Biochemist: The target is a MaoC-like domain-containing protein from Actinomycetes: MTGDTSSRSISQEQINAFGLASGGTGLIHTDPEYARRTKFGAPLVQGLYLFALVERQLAERDPKWAERGVLEATFVGPVKAGEEFHVEITDDADDADQTGRVLVRASTPEGEAIAGSAWLRSR

The starting binder is a nanobody: QVQLQESGGGSVQAGGSLRLSCVASGSTSSIEITDWYRQAPGKQRELVAGIQSDGKTTYGDFVKGRFTISRDNAKNTVYLQMDSLKPEDTAVYYCAALTIPNFLDHNLYWGHGTQVTVSS

Folding the sequences together gives this model.
Amino acid sequence: MTGDTSSRSISQEQINAFGLASGGTGLIHTDPEYARRTKFGAPLVQGLYLFALVERQLAERDPKWAERGVLEATFVGPVKAGEEFHVEITDDADDADQTGRVLVRASTPEGEAIAGSAWLRSR
Amino acid sequence: QVQLQESGGGSVQAGGSLRLSCVASGSTSSIEITDWYRQAPGKQRELVAGIQSDGKTTYGDFVKGRFTISRDNAKNTVYLQMDSLKPEDTAVYYCAALTIPNFLDHNLYWGHGTQVTVSS
Repeated sequence: MTGDTSSRSISQEQINAFGLASGGTGLIHTDPEYARRTKFGAPLVQGLYLFALVERQLAERDPKWAERGVLEATFVGPVKAGEEFHVEITDDADDADQTGRVLVRASTPEGEAIAGSAWLRSR
Repeated sequence: QVQLQESGGGSVQAGGSLRLSCVASGSTSSIEITDWYRQAPGKQRELVAGIQSDGKTTYGDFVKGRFTISRDNAKNTVYLQMDSLKPEDTAVYYCAALTIPNFLDHNLYWGHGTQVTVSS
């Protein structure tokens, strides 16, 4: 189904453009030579950018999301420039069918990046 | 929060030496990179030397072996030994520290700078 899975890479140009728009212009995101000197060895995608991509996928999956959505997520690993970023949204089998709760998992080839859940709040 | 205090600047004749110190305080365990930058009047700030948490060092091309960066973890201090100083090295020298408390964000802290003046 559209919106259940996605895979993309985020280029340095996109990271820089998001930085200009959001204020996330720190050197670990926008300066590859500086970022190479960190323990990550590469520029990192801004957390707000990753959050926005997850929110967009949730909204594509369910048109009620933009108005009533709640996302609770933990960033558990880095996402590097150019690295494959895979997002998977699955129905939560333990939901009693009252919230539409889904599990959110995002990963790169190096490991898990995001773990969380999302649901629709009551009116 | 990290605070940085530079010291050791001053005036010296060409060919002389100075040792700069950068003492870090506060949440110092999250420091990933400590750098020395310099800025001369009318010039852009430029990297002089840097040291990573694993001990790897980086030097600006203009250094050409004249400067050595080192670290004393017990004192939370990074040193810049500057030898064979030239009038062109005259600048304000700044200590900067990068912290990455997690993989989502980072902080860059700056000292207030220390003047180095090299007379011909």

Where do they meet?

Structural biologist: At the target's helical residues Leu27, Ile28, His29, Tyr34 and Arg37, strand residue Phe75, and loop residues including Thr38 to Phe40 and Val76 to Pro78. The nanobody, numbered sequentially, brings CDR1 and CDR2 toward Arg37 and Lys39, while CDR3 covers the hydrophobic groups. Every effect described comes from a model's assessment of a predicted interface, so structures and outcomes alike are computed, not measured.

Biochemist: With that nanobody as the reference, what comes of changing its isoleucine 33 to valine, leucine 98 to tyrosine and leucine 104 to phenylalanine?

Structural biologist: The design ranks worse. The original residues rest against the target: Ile33 on Tyr34 and Arg37, Leu98 on Ile28 and Tyr34, Leu104 on Phe75. Resizing all three may spoil the fit, but the variant cannot be placed reliably.

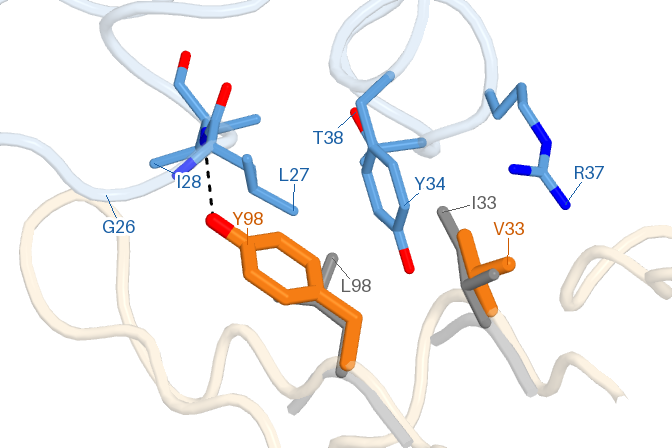
Leucine 98 to tyrosine and isoleucine 33 to valine near target Ile28, Tyr34 and Arg37, with old side chains gray, new ones orange and target residues blue. Each close-up shows one of several predicted models, with close polar atoms joined by dashes; the discussion ignores those that don't recur across predictions.

Biochemist: Next, glutamate 32 to glutamine, aspartate 105 to proline and leucine 108 to phenylalanine?

Structural biologist: The modelled interface deteriorates sharply, leaving no dependable pose. Glutamine lacks the charge for Glu32's salt bridge with target Lys39. Asp105 and Leu108 only graze the target, though proline could distort CDR3.

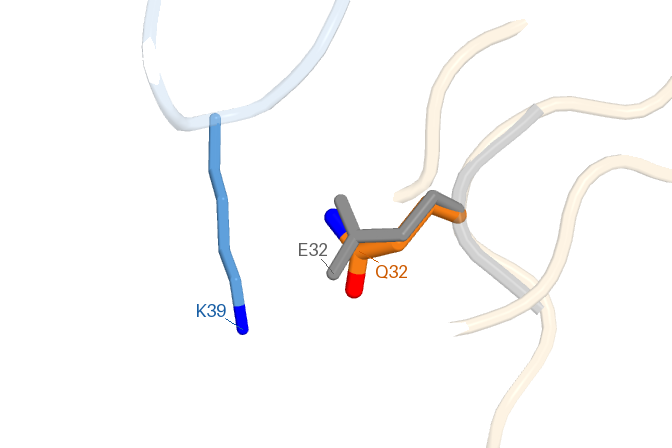
Glutamate 32 to glutamine by target Lys39, overlaid on the reference pose.

Biochemist: And glycine 50 to serine, leucine 104 to isoleucine and leucine 108 to threonine?

Structural biologist: Less likely to bind, by the model. Gly50, in CDR2, just brushes target Arg37, so a side chain might crowd it. With the placement uncertain, I cannot separate that from the CDR3 substitutions.

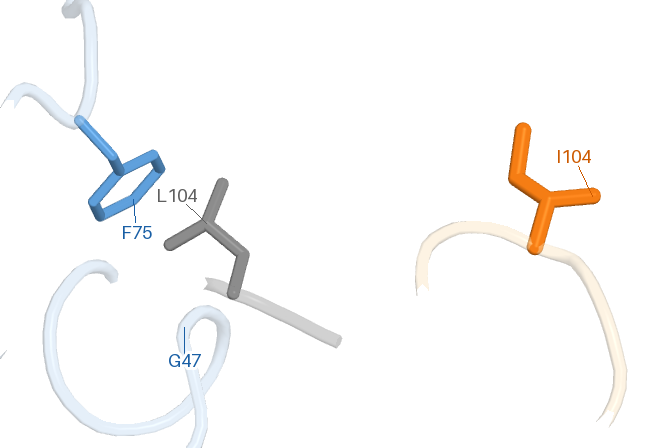
Leucine 104 to isoleucine near target Gly47 and Phe75, overlaid on the reference pose.

Biochemist: What about isoleucine 33 to threonine, threonine 58 to serine and leucine 98 to glycine?

Structural biologist: That ranks worse, without a trustworthy pose. Two hydrophobic side chains against target Tyr34 shrink or vanish, plausibly leaving a gap. Serine could in principle keep Thr58's hydrogen bond to target Arg37.

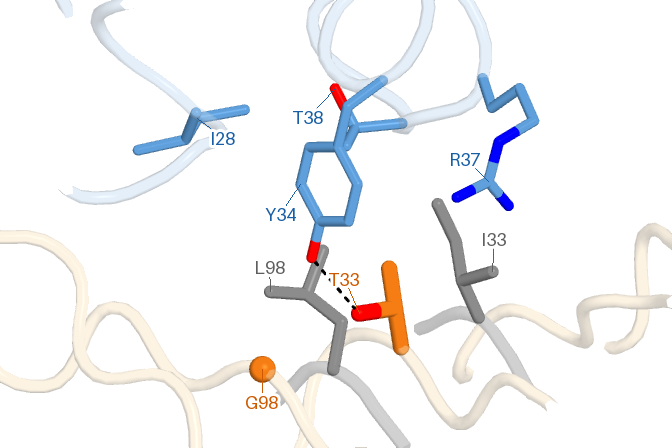
Isoleucine 33 to threonine and leucine 98 to glycine near target Ile28, Tyr34, Arg37 and Thr38.

Biochemist: Within CDR3, leucine 98 to phenylalanine, phenylalanine 103 to glutamate and leucine 104 to isoleucine?

Structural biologist: The ranking holds level, and the reference stays. Phe103's broad contact with target Phe40 and Phe75 through Pro78 disappears, and Glu103 takes over the Lys39 salt bridge from Glu32. Ile104 shifts to target Val76 and Gly77, while Phe98 adds Thr38. The gains may offset the losses.

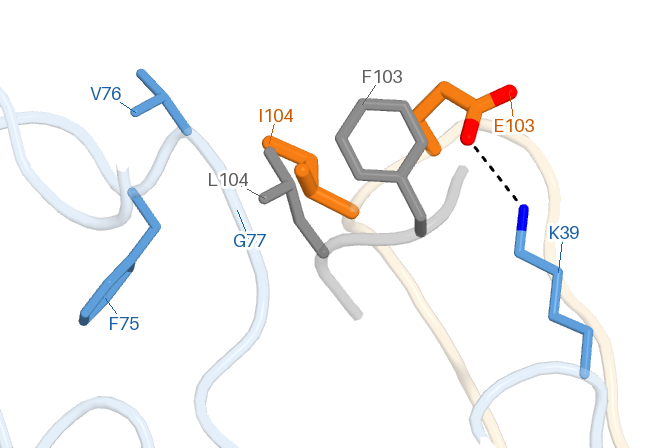
Phenylalanine 103 to glutamate and leucine 104 to isoleucine near target Lys39 and Phe75 to Gly77, with the old binder overlaid on the new pose.

Biochemist: How about glutamate 32 to methionine, glycine 50 to proline and isoleucine 100 to leucine?

Structural biologist: Much less likely to bind, by the model, and the pose is unresolved. Methionine cannot pair with target Lys39's charge, proline constrains the backbone, and leucine reshapes a contact with target Thr38 and Phe40. Any could contribute.

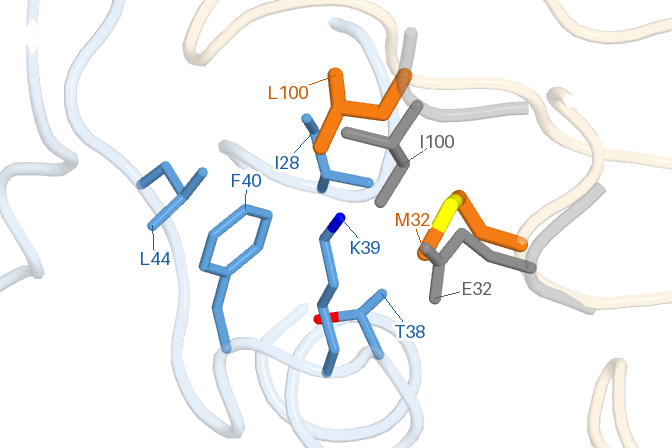
Isoleucine 100 to leucine and glutamate 32 to methionine near target Thr38, Lys39 and Phe40, overlaid on the reference pose.

Biochemist: Aspartate 35 to histidine, with leucine 108 to threonine?

Structural biologist: This ranks far worse, with no credible placement. Asp35, in CDR1, forms a salt bridge with target Arg37 that histidine cannot reproduce. I suspect that loss, since Leu108 is peripheral.

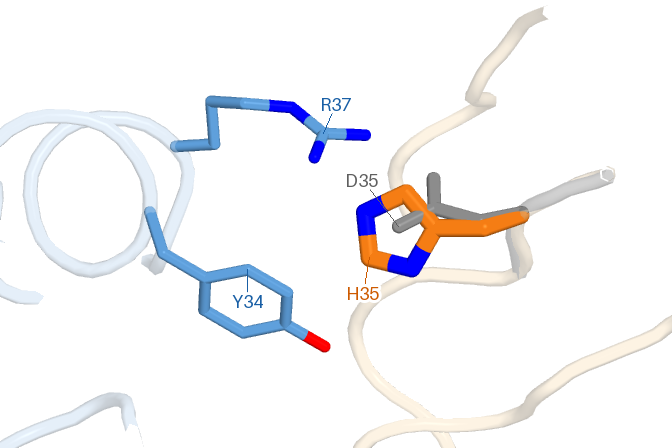
Aspartate 35 to histidine near target Tyr34 and Arg37, overlaid on the reference pose.

Biochemist: What follows from glycine 50 to glutamine and phenylalanine 103 to tryptophan?

Structural biologist: The modelled interface deteriorates. Tryptophan may be too large for Phe103's place between target Phe40 and Pro78, or glutamine may crowd target Arg37. The pose is too doubtful to decide.

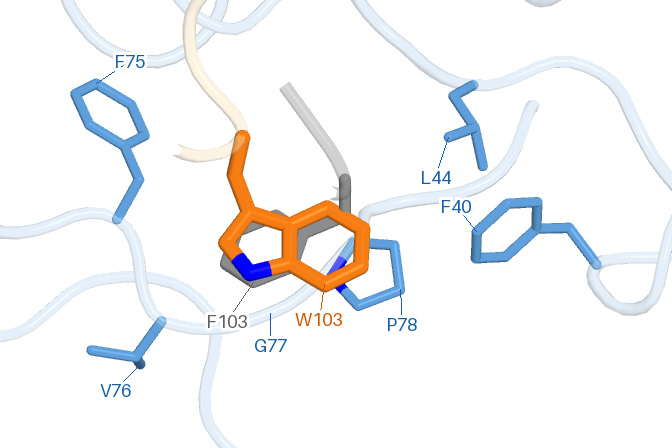
Phenylalanine 103 to tryptophan near target Phe40, Leu44 and Phe75 to Pro78.

Biochemist: And serine 30 to glycine with leucine 104 to threonine?

Structural biologist: The modelled interface improves, making this the reference. Thr104 keeps target Phe75, adds Gly47 and makes a backbone hydrogen bond with His29, although Ile33 loses target Tyr34 and Phe103 loses Phe75. The smaller residue may let CDR3 settle closer. Position 30 has no lasting contact, but glycine could relax CDR1.

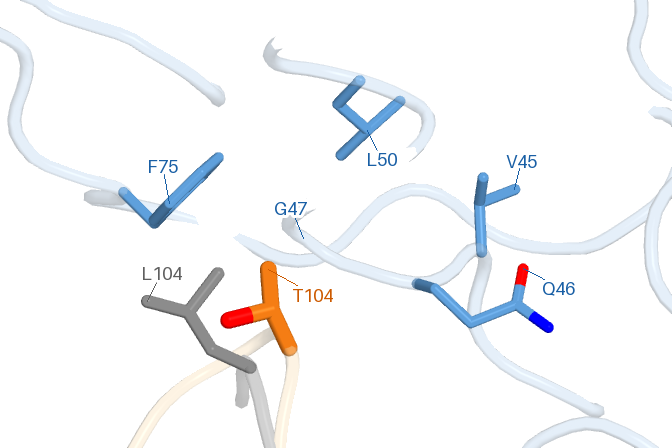
Leucine 104 to threonine near target Val45, Gln46, Gly47, Leu50 and Phe75.

Biochemist: From there, aspartate 35 to serine and threonine 104 to leucine?

Structural biologist: It ranks far worse and has no reliable pose. Position 104 merely regains its starting residue, whereas serine removes the charge facing target Arg37, again suggesting that salt bridge matters.

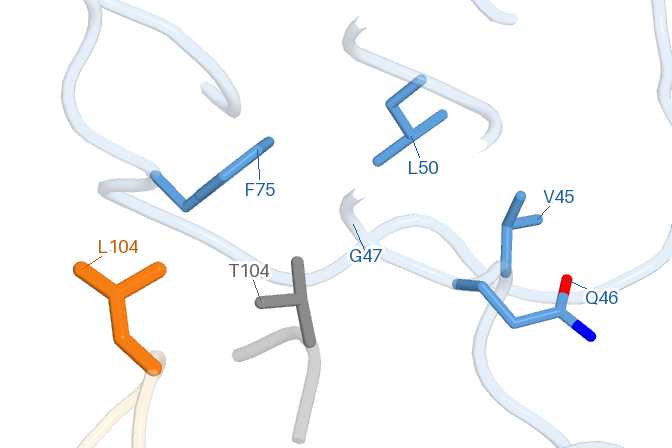
Threonine 104 to leucine near target Gly47 and Phe75, overlaid on the reference pose.

Biochemist: Then glutamate 32 to aspartate, glutamine 52 to asparagine and asparagine 102 to serine?

Structural biologist: More likely to bind, by the model, so all three enter the reference. Asp32 trades the salt bridge for a hydrogen bond to target Lys39's backbone and lies against Thr38 and Lys39. Asn52 keeps the hydrogen bond to target Arg37's backbone, while Thr58 takes over packing against that arginine. Ile33 regains target Tyr34, and position 102 remains uninvolved. Shorter side chains may allow a snugger fit.

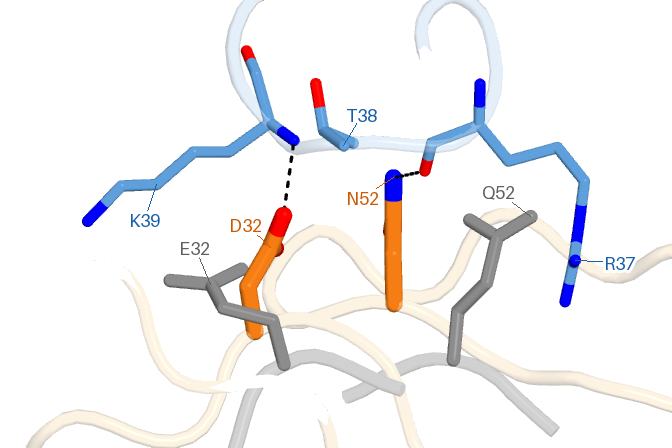
Glutamate 32 to aspartate and glutamine 52 to asparagine beside target Arg37, Thr38 and Lys39.

Biochemist: What of lysine 56 to glutamate, threonine 99 to valine and proline 101 to arginine?

Structural biologist: The design ranks better and becomes the reference. None of these positions touches the target consistently, before or after. Ile100 shifts from target Thr38 to Lys39, Leu98 loses Ile28, and Thr104 loses Gly47. The contacts do not explain the gain; altered loop shape or charge might.

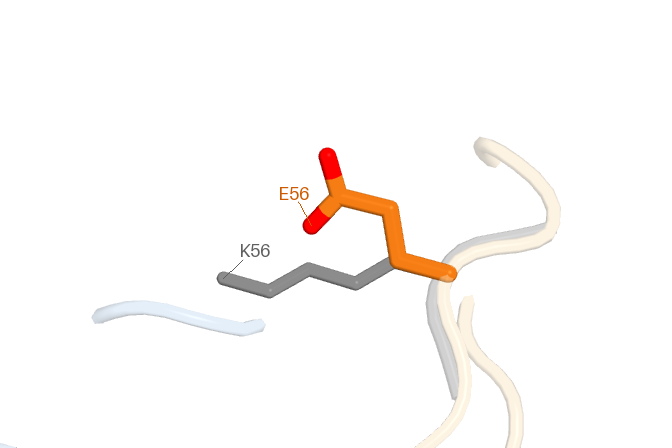
Lysine 56 to glutamate, with the old binder overlaid on the new pose and no target residue close enough to draw.

Biochemist: Isoleucine 33 to threonine, together with isoleucine 100 to glutamate?

Structural biologist: The modelled interface deteriorates badly. Glu100 gains a salt bridge with target Lys39 but gives up packing on Phe40. Thr33 leaves target Tyr34 and only skims Arg37 and Thr38, while Phe103 loses Phe40 and Phe75. New contacts, including nanobody Tyr37 and Leu47 with target Arg37, apparently cannot replace that hydrophobic packing.

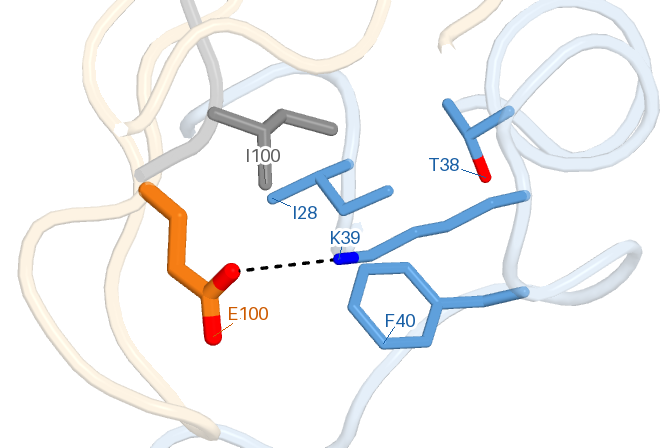
Isoleucine 100 to glutamate near target Ile28, Thr38, Lys39 and Phe40.

Biochemist: How do threonine 57 to leucine, threonine 104 to leucine and leucine 108 to proline fare?

Structural biologist: They rank about the same and are not kept. Leu104 meets target Phe75 as threonine does, position 57 stays off the interface, and Pro108 drops a marginal contact with target Tyr34. Thr58 switches from packing to hydrogen bonding with target Arg37.

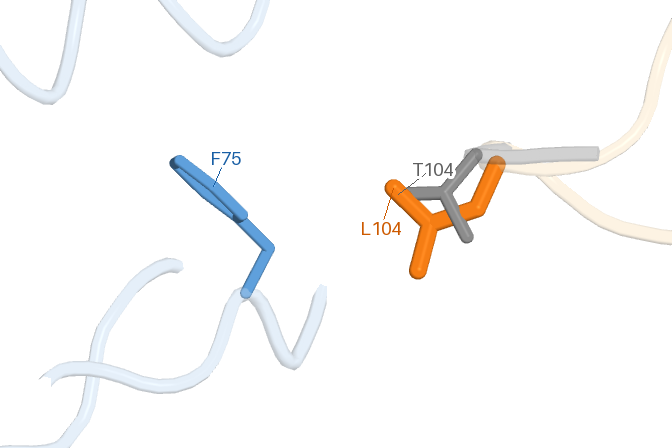
Threonine 104 to leucine beside target Phe75.

Biochemist: And just threonine 104 to leucine and leucine 108 to proline?

Structural biologist: The modelled interface is essentially unchanged, as is the reference. Contact with target Phe75 persists, and Leu108's light touch on Tyr34 seems dispensable.

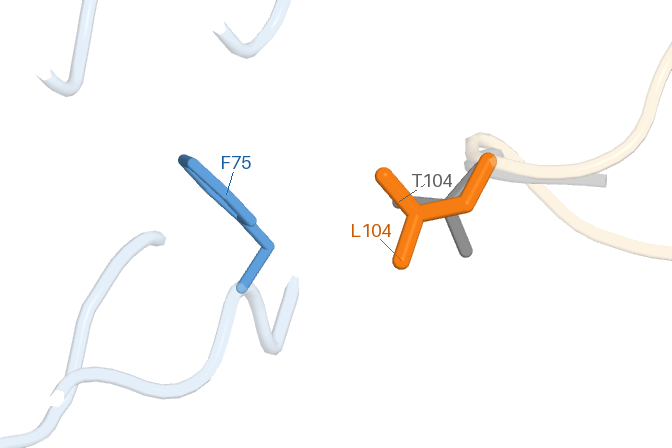
Target Phe75 with the threonine 104 to leucine substitution.

Biochemist: Aspartate 54 to glycine, threonine 57 to leucine and threonine 104 to leucine?

Structural biologist: About as likely to bind, by the model, so the reference stands. Neither CDR2 position engages the target, Thr58 again hydrogen bonds to target Arg37, and Leu104 holds Phe75. Threonine 104 thus looks unnecessary in this background, despite arriving in a favorable step.

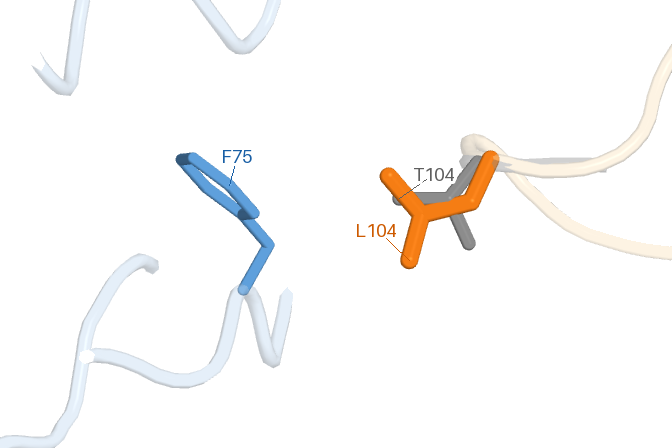
Threonine 104 to leucine next to target Phe75.

Biochemist: What about aspartate 32 to threonine, glycine 50 to leucine and leucine 98 to glycine?

Structural biologist: That ranks far worse, with no convincing pose. It removes the acid beside target Lys39, adds bulk near Arg37 and deletes a side chain covering Tyr34. Their separate costs are unknown.

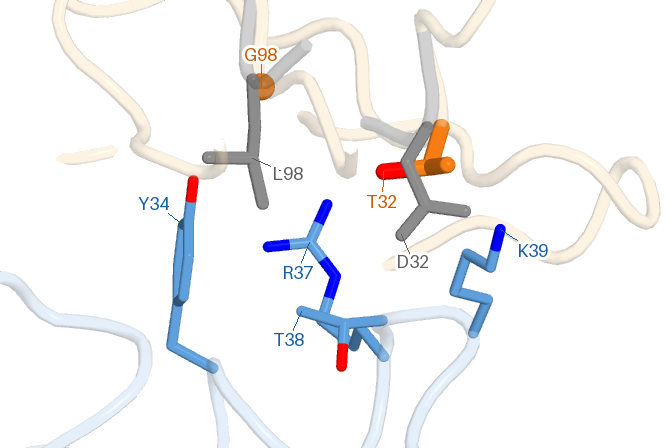
Aspartate 32 to threonine and leucine 98 to glycine near target Tyr34, Arg37, Thr38 and Lys39, overlaid on the reference pose.

Biochemist: Which design comes out best overall?

Structural biologist: The one carrying Gly30, Asp32, Asn52, Glu56, Val99, Arg101, Ser102 and Thr104: QVQLQESGGGSVQAGGSLRLSCVASGSTSGIDITDWYRQAPGKQRELVAGINSDGETTYGDFVKGRFTISRDNAKNTVYLQMDSLKPEDTAVYYCAALVIRSFTDHNLYWGHGTQVTVSS

It ranks far better than the start, though its predicted interface is only moderately confident.

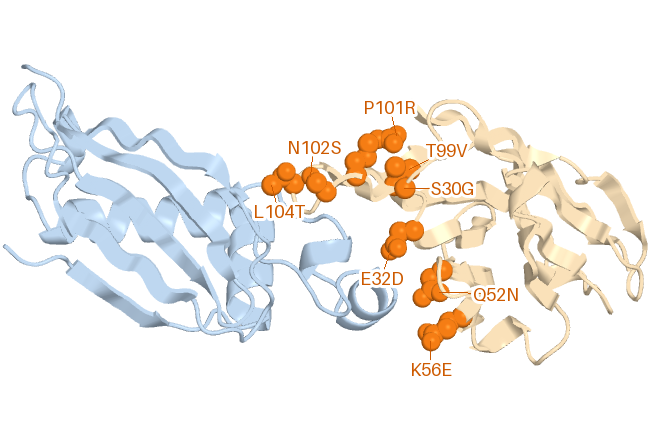
The whole final complex, target pale blue and binder pale orange, with side chains that differ from the start as orange spheres.

Biochemist: So what does this target want from a binder?

Structural biologist: The predictions favor polar partners for its basic residues, with hydrophobic packing alongside. Target Arg37 takes a salt bridge from Asp35, a backbone hydrogen bond from Asn52 and packing from Thr58. Target Lys39 suits an acid at position 32, aspartate in the best design.

Ile33 and Leu98 cover target Tyr34, Ile100 covers Phe40, and His106 rests on Ile28. Phe103 spans target Phe40 and Phe75 through Pro78, though one rearranged variant ranks level without it. Position 104 accepts threonine or leucine against Phe75.

The predictions argue against removing the acids at 32 and 35, replacing Gly50, shrinking 33 or 98, or trading Ile100's packing for a charge. Because the substitutions come in groups, each warning is an inference.